A tryptophan sits in the middle of the site, with methionines and phenylalanines on one side and glutamates on the other. The target is a ferritin-like domain-containing protein from Pseudomonadota, and the binder is an 89-residue, four-helix minibinder. Every structure and outcome here comes from prediction, and nothing has been measured.

Target sequence: MLYPELFKTMEAVRWNMASDIPWDDFDGSKLSDEQAHTIKMNAITEWAALPATEMFLRDNRGDSDFFCAFMSVWFFEEQKHSLVLIEYLRRFRPELMPTEEELHKVRFEFDPAPELETLMLHFCGEIRLDVNCQ

Starting binder: MTSEEQIRELLERLRETRDPELYVELFAVVILEHLSRKGRVTPEILRRIERQVDVLKRRKRRSRALLKALMAAAAGSEKAYRYYLRRAR

The predicted pose of the binder on its target:
């Protein structure tokens, strides 16, 4: 079966936020206020991976469990783009941590992003329409 | 070449290079394999997937550039920070 081999390989090749980022080598004092605010804004915009995940899994609930499980691994890798920026802020600029409200606003007031969210919604729509038209 | 053979080849190349754009190609081939098992691969679906792969590859490049900008900022290199931030646009 193809999916177990996929999961094993993806585990072996994915990057690890805790061990693959040289957190101990960073000097947080070298980050300007402008740079830190830019990091915060990108952490918030990248949080859109969460509502994209919700929409995909909700819309494909009746599909193959292994396919949805594979997609959940993909979405975790996408979520790490926001999580790594948040972890940097937590360590070095904790006063700039996004609040739960700021992050929830992205999720609650989700609009399709022009790039990732729109693409994932499109993939979800294509898969569902194809299955329904058979 | 079968979809399974394509996936195994991509997995090997991904292990060797860790290139995030190969991760997008793997994603696309798995979706195509899924649709193929349902008998629903058409030229239109292939073209749409191809365009979406290009968008996802640009997204992966942007996210990698943002991480590199973060590392440059943390190291105190303003020139490298602005370079990678521009590439992340």

That tryptophan is the target's Trp74. The binder's first helix lies along target residues Leu2 to Val13, its second covers Phe67, Phe70 and Trp74, and its third runs from Phe123 across to Tyr88. Each variant is compared with the parent, the best design so far, and mutations are always in the binder.

The first variant changes Leu67 to Phe in helix 3, where the leucine rests against the target's Ile21 and Val84. The mutation is predicted to reduce affinity. The binder can no longer be placed reliably, perhaps because a rigid ring is too bulky for this aliphatic patch.

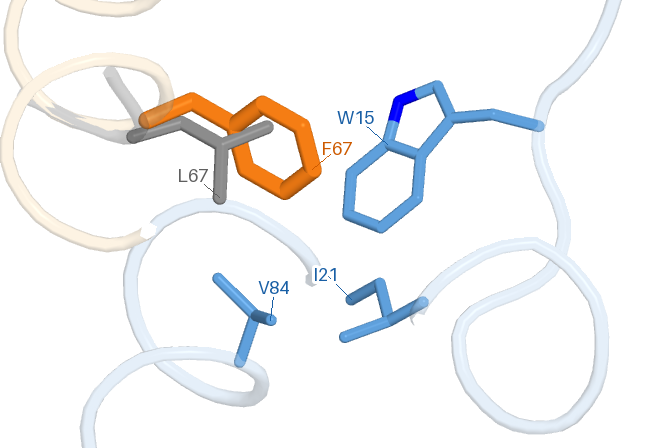
Leu67 to Phe near the target's Trp15, Ile21 and Val84, with the old side chain gray, the new one orange and target residues blue. Here and below, any dashes link polar atoms that lie close in one sampled model; a bond that most other predictions lack is treated as absent in the text.

Gly76 to Phe alters the loop after helix 3, which only grazes the target's Lys30. Predicted affinity turns out much lower, and the binding mode becomes uncertain. Glycine allows backbone angles that other residues resist, so the turn may depend on it.

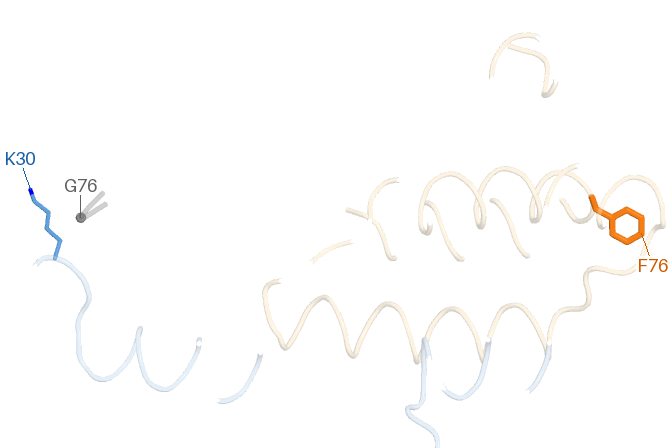
Gly76 to Phe, laid onto the parent's pose, beside the target's Lys30.

The next variant pairs Lys60 to His with Leu66 to Phe, both in helix 3. The lysine lies on the target's Trp74 and forms a salt bridge with its Glu78, while the leucine touches its Asn42. Make both mutations and modelled binding goes down, leaving no dependable arrangement. A shorter, mostly neutral histidine could lose the salt bridge, but the two effects cannot be separated.

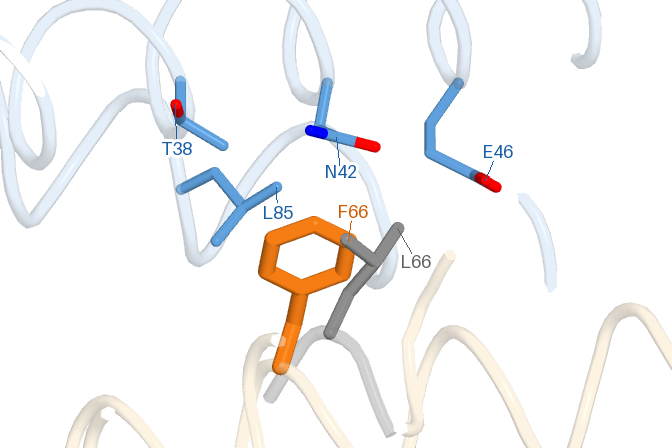
Leu66 to Phe among the target's Thr38, Asn42, Glu46 and Leu85.

Ala74 to Gly removes a methyl group that meets the target's Phe26 and Tyr88 near the end of helix 3. This is computed to enhance affinity. The glycine forms a backbone-to-backbone hydrogen bond with the target's Asp27, possibly because the helix can settle closer without the methyl. This variant becomes the parent.

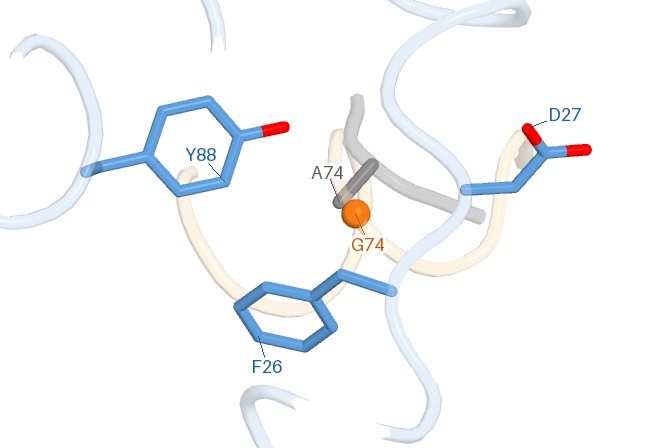
Ala74 to Gly beside the target's Phe26, Asp27 and Tyr88.

Val55 to Pro replaces a helix 3 residue that leans on the target's Leu119. Predicted affinity comes out lower, and the binder's position is poorly defined. Proline has no backbone amide hydrogen to donate and probably disrupts the helix.

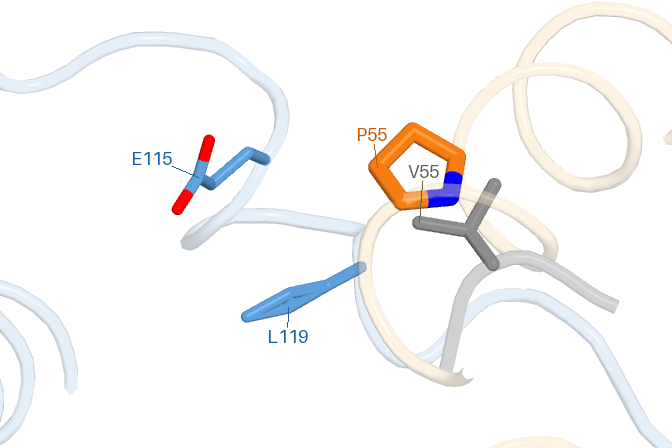
Val55 to Pro near the target's Glu115 and Leu119.

Arg59 to Glu and Lys60 to Arg come together. Arg59 touches the target's Leu116, and Lys60 spans its Trp74 and Glu78. With this pair, expected binding drops. The binder shifts, Arg60 keeps the lysine's partners, and Glu59 finds no lasting contact. An added negative charge may suit this acidic surface poorly, though neither mutation is tested alone.

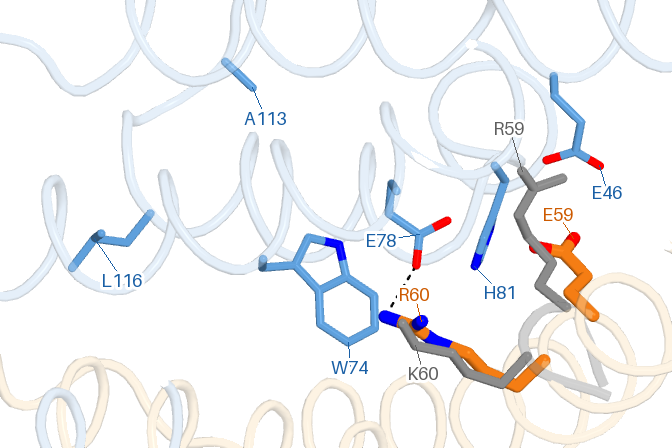
Arg59 to Glu and Lys60 to Arg, with target residues including Trp74, Glu78 and Leu116.

Leu14 to Lys in helix 1 is combined with Val24 to Leu in helix 2. Leu14 covers the target's Val13, and Val24 just brushes its Trp74. The pair is predicted to be strongly affinity-reducing, and no convincing complex emerges. A charge against a hydrophobic patch is a plausible cause, as is crowding near the tryptophan.

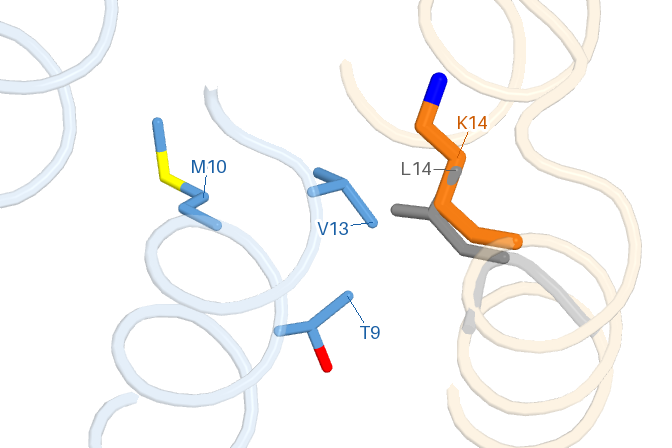
Leu14 to Lys near the target's Thr9, Met10 and Val13.

Leu11 to Met changes a helix 1 residue lying against the target's Glu5, Leu6 and Thr9. Computed affinity turns out much higher. Methionine keeps those neighbors, but the binder shifts: its Phe27 gains the target's Met10 and Val73, and its Ile31 gains the target's Met71, while a distant contact with the target's Phe26 is lost. The flexible, unbranched side chain may let helix 2 seat more fully. Met11 is carried forward with Gly74.

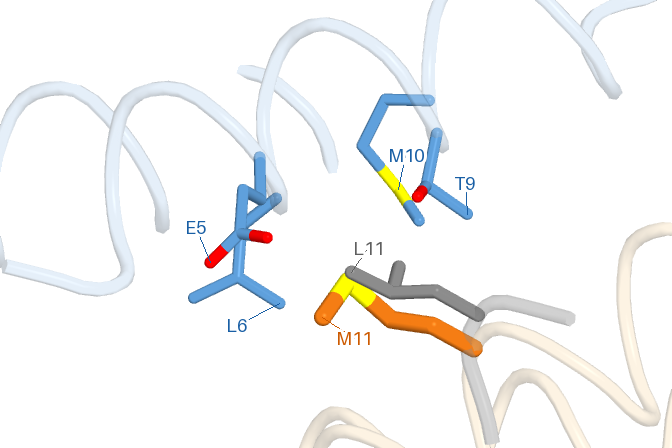
Leu11 to Met against the target's Glu5, Leu6, Thr9 and Met10.

Leu35 to Phe enlarges a helix 2 residue that, in this parent, touches the target's Leu116. Modelled binding stays about where it was. The ring reaches the target's Phe67, Cys124 and Ile127, but the binder moves, and its Val30 and Leu56 lose the target's Phe67 and Phe123, respectively. Gains and losses seem to cancel, and the parent keeps leucine.

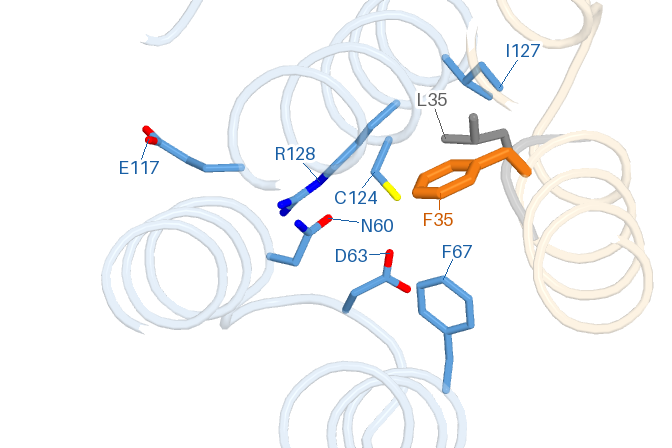
Leu35 to Phe among target residues including Phe67, Cys124 and Ile127.

Leu66 to Arg and Leu70 to Tyr sit a turn apart in helix 3. Leu66 touches the target's Asn42, and Leu70 its Leu85 and Tyr88. Together they are predicted to enhance affinity. Arg66 forms a hydrogen bond with the target's Asn42 and a salt bridge with its Glu46. Tyr70 fits against the target's Thr38, Ile39, Asn42 and Leu85, hydrogen-bonding to Asn42 and, through the backbone, to Tyr88. The binder shifts, and its Ser63 gives up hydrogen bonds to the target's Glu46 and His81. This partly polar patch seems to favor side chains that can both pack and hydrogen-bond, although the credit cannot be divided. Both mutations join the parent.

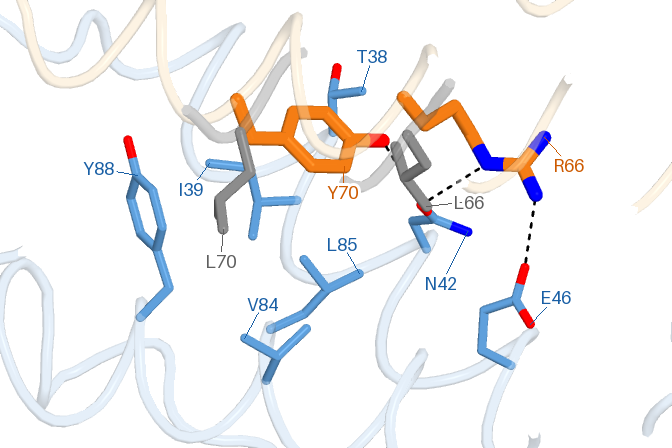
Leu66 to Arg and Leu70 to Tyr, with target residues including Asn42, Glu46, Leu85 and Tyr88.

Ala75 to Leu extends the end of helix 3, which makes only glancing contact with the target's Asp25, Phe26 and Lys30. Predicted affinity is essentially unchanged. Leucine lies against Asp25 and Phe26, but this rim position may be too exposed for that to count. Alanine stays.

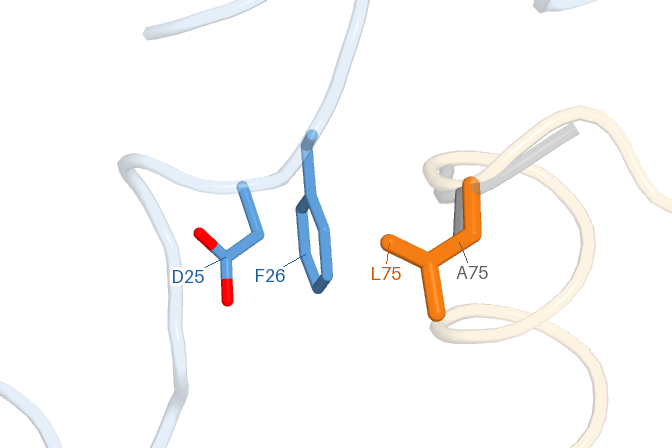
Ala75 to Leu beside the target's Asp25 and Phe26.

Lys68 to Phe changes a helix 3 residue with no persistent partner on the target. With this mutation, computed binding falls sharply. Phenylalanine finds no partner either, while the binder's Arg40, Gln52 and Lys60 lose their packing against the target's Asp130, Leu119 and Trp74, respectively. Local contacts do not explain this; an effect on the binder's own fold is one possibility.

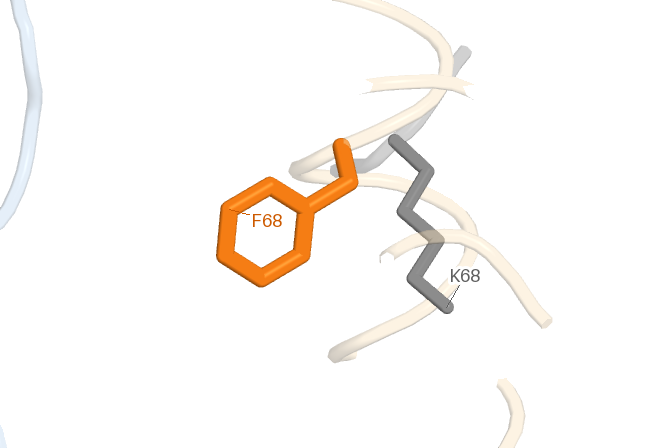
Lys68 to Phe, with no target residue close enough to be drawn.

Glu21 to Asp and Ile31 to Val each shorten a helix 2 side chain. Glu21 has no regular target contact, while Ile31 meets the target's Phe67, Met71 and Phe123. The variant is predicted to be affinity-neutral. Asp21 remains unengaged, and Val31 trades Phe123 for the target's Met120, which suggests some tolerance for a smaller hydrophobic residue. Neither mutation is kept.

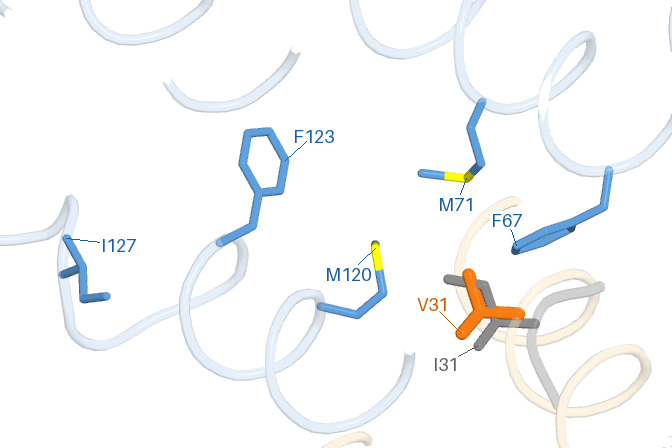
Ile31 to Val among target residues including Phe67, Met71, Met120 and Phe123.

Leu26 to Pro in helix 2 accompanies Leu56 to Met in helix 3. Leu26 touches the target's Leu6, and Leu56 bridges its Trp74 and Leu119. Modelled affinity turns out lower. Pro26 meets the target's Phe70 instead, Met56 keeps only Trp74, and the binder shifts so that helix 1 lets go of the target's Leu2. Proline may distort helix 2, though the methionine could also contribute.

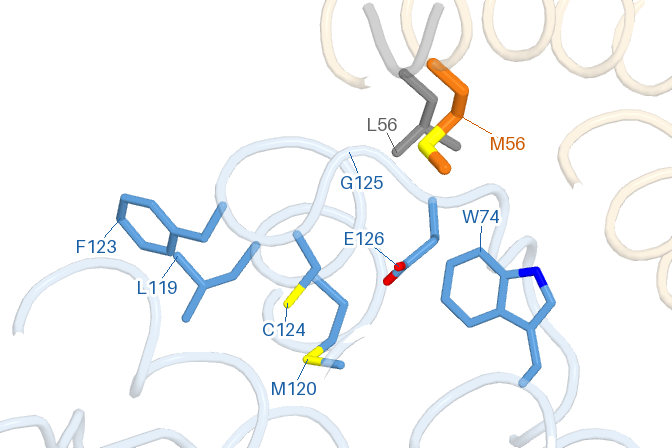
Leu56 to Met near target residues including Trp74, Leu119 and Phe123.

Ala75 to Arg returns to the position that skims the target's Asp25, Phe26 and Lys30. Predicted binding stays put. Arginine forms a salt bridge with Asp25 and rests on Phe26, while the binder's Arg48 loses its salt bridge with the target's Glu126. As with leucine, extra contact at this rim seems to buy little, and the parent is retained.

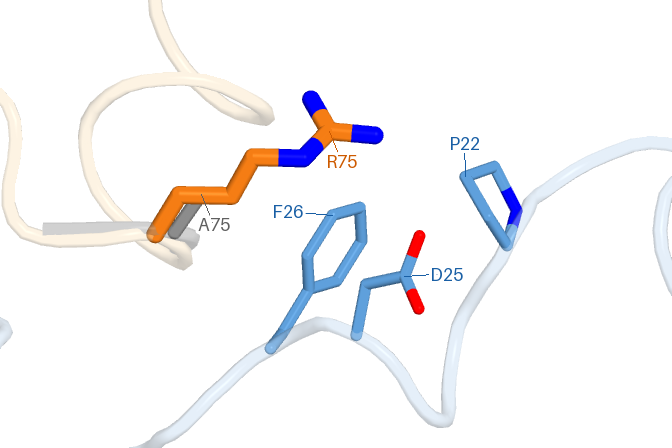
Ala75 to Arg beside the target's Pro22, Asp25 and Phe26.

Met11 to Lys is paired with Tyr70 to His. Met11 lies on the target's Glu5, Leu6 and Thr9, and Tyr70 sits among its Thr38, Ile39, Asn42 and Leu85. The combination is computed to reduce affinity greatly, and the binder has no well-defined placement. Lysine brings a charge next to Leu6 and histidine lacks tyrosine's reach, so either could be responsible.

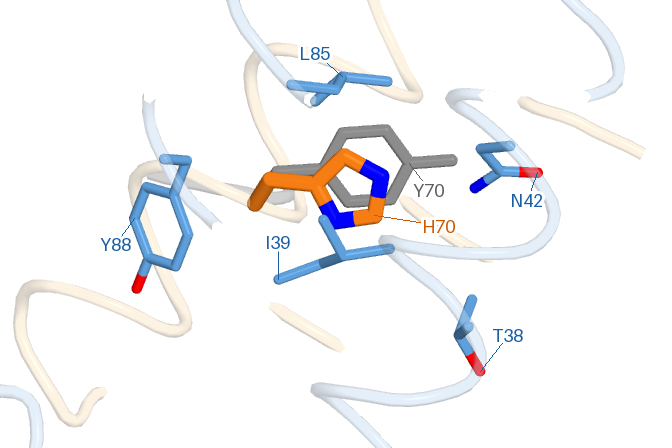
Tyr70 to His among the target's Thr38, Ile39, Asn42, Leu85 and Tyr88.

Gly74 to Ser adds a side chain where the binder's backbone hydrogen-bonds to the target's Asp27 and Tyr88. Expected affinity comes out lower. Serine keeps the Asp27 bond, touches the target's Phe26 and hydrogen-bonds to Tyr88, yet distant contacts with the target's Leu119, Ile127 and Asp130 slip away. Since alanine also trails glycine, even a small side chain here may interfere with how the whole binder sits.

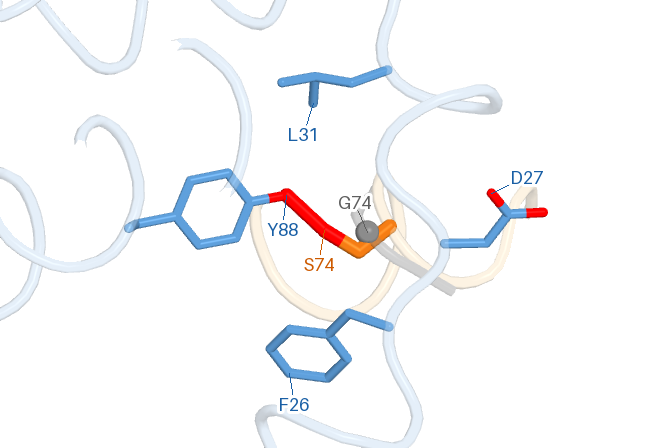
Gly74 to Ser beside the target's Phe26, Asp27, Leu31 and Tyr88.

Phe27 to Arg replaces the helix 2 ring nestled among the target's Met10, Phe70, Met71, Val73 and Trp74. Make this mutation and predicted binding drops steeply. Arginine keeps Trp74 and forms a salt bridge with the target's Glu78, but it leaves the other hydrophobic partners, and the binder shifts. One ion pair probably cannot repay the loss of so much nonpolar packing.

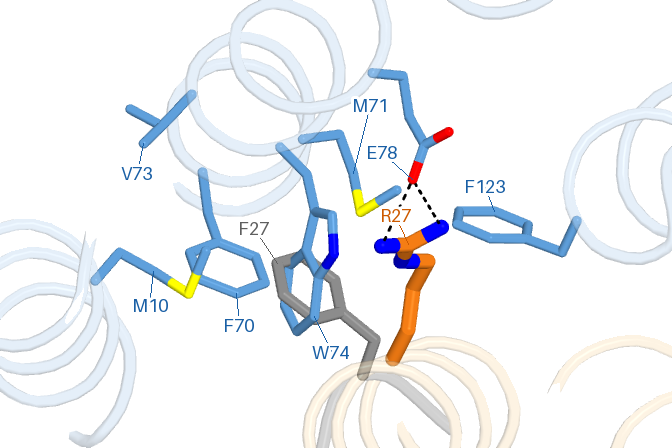
Phe27 to Arg among target residues including Met10, Phe70, Met71, Trp74 and Glu78.

The best design overall carries Leu11 to Met, Leu66 to Arg, Leu70 to Tyr and Ala74 to Gly. It is predicted to bind far better than the starting binder, with a confidently modelled interface.

Final binder: MTSEEQIRELMERLRETRDPELYVELFAVVILEHLSRKGRVTPEILRRIERQVDVLKRRKRRSRARLKAYMAAGAGSEKAYRYYLRRAR

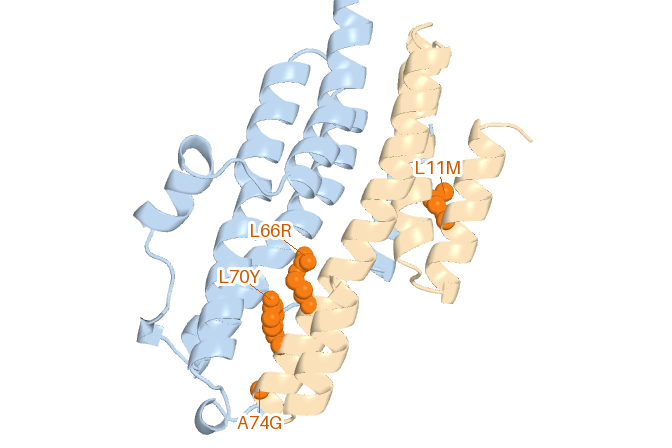
The final complex, with the target pale blue, the binder pale orange and side chains that differ from the start as orange spheres.

Against this target, the predictions favor a hydrophobic center with polar partners around it. Binder position 27 suits phenylalanine in the pocket beside the target's Trp74, supported by nonpolar residues at 31 and 35, where some variation in size appears tolerated. Position 11 prefers methionine to leucine over the target's Leu6. Along helix 3, the favored design has lysine at 60 facing the target's Glu78, arginine at 66 and tyrosine at 70 together engaging its Asn42 and Glu46, and glycine at 74 against its Asp27. Enlarging position 75 brings no predicted gain.

The predictions disfavor a charge at binder position 27, proline at 55, and phenylalanine at 67, 68 or 76, even where the original residue has little or no target contact. Lysine at 11 or 14, proline at 26 and glutamate at 59 are also suspect, though each appears only alongside another mutation. A new local contact is worth having only if the rest of the interface stays seated.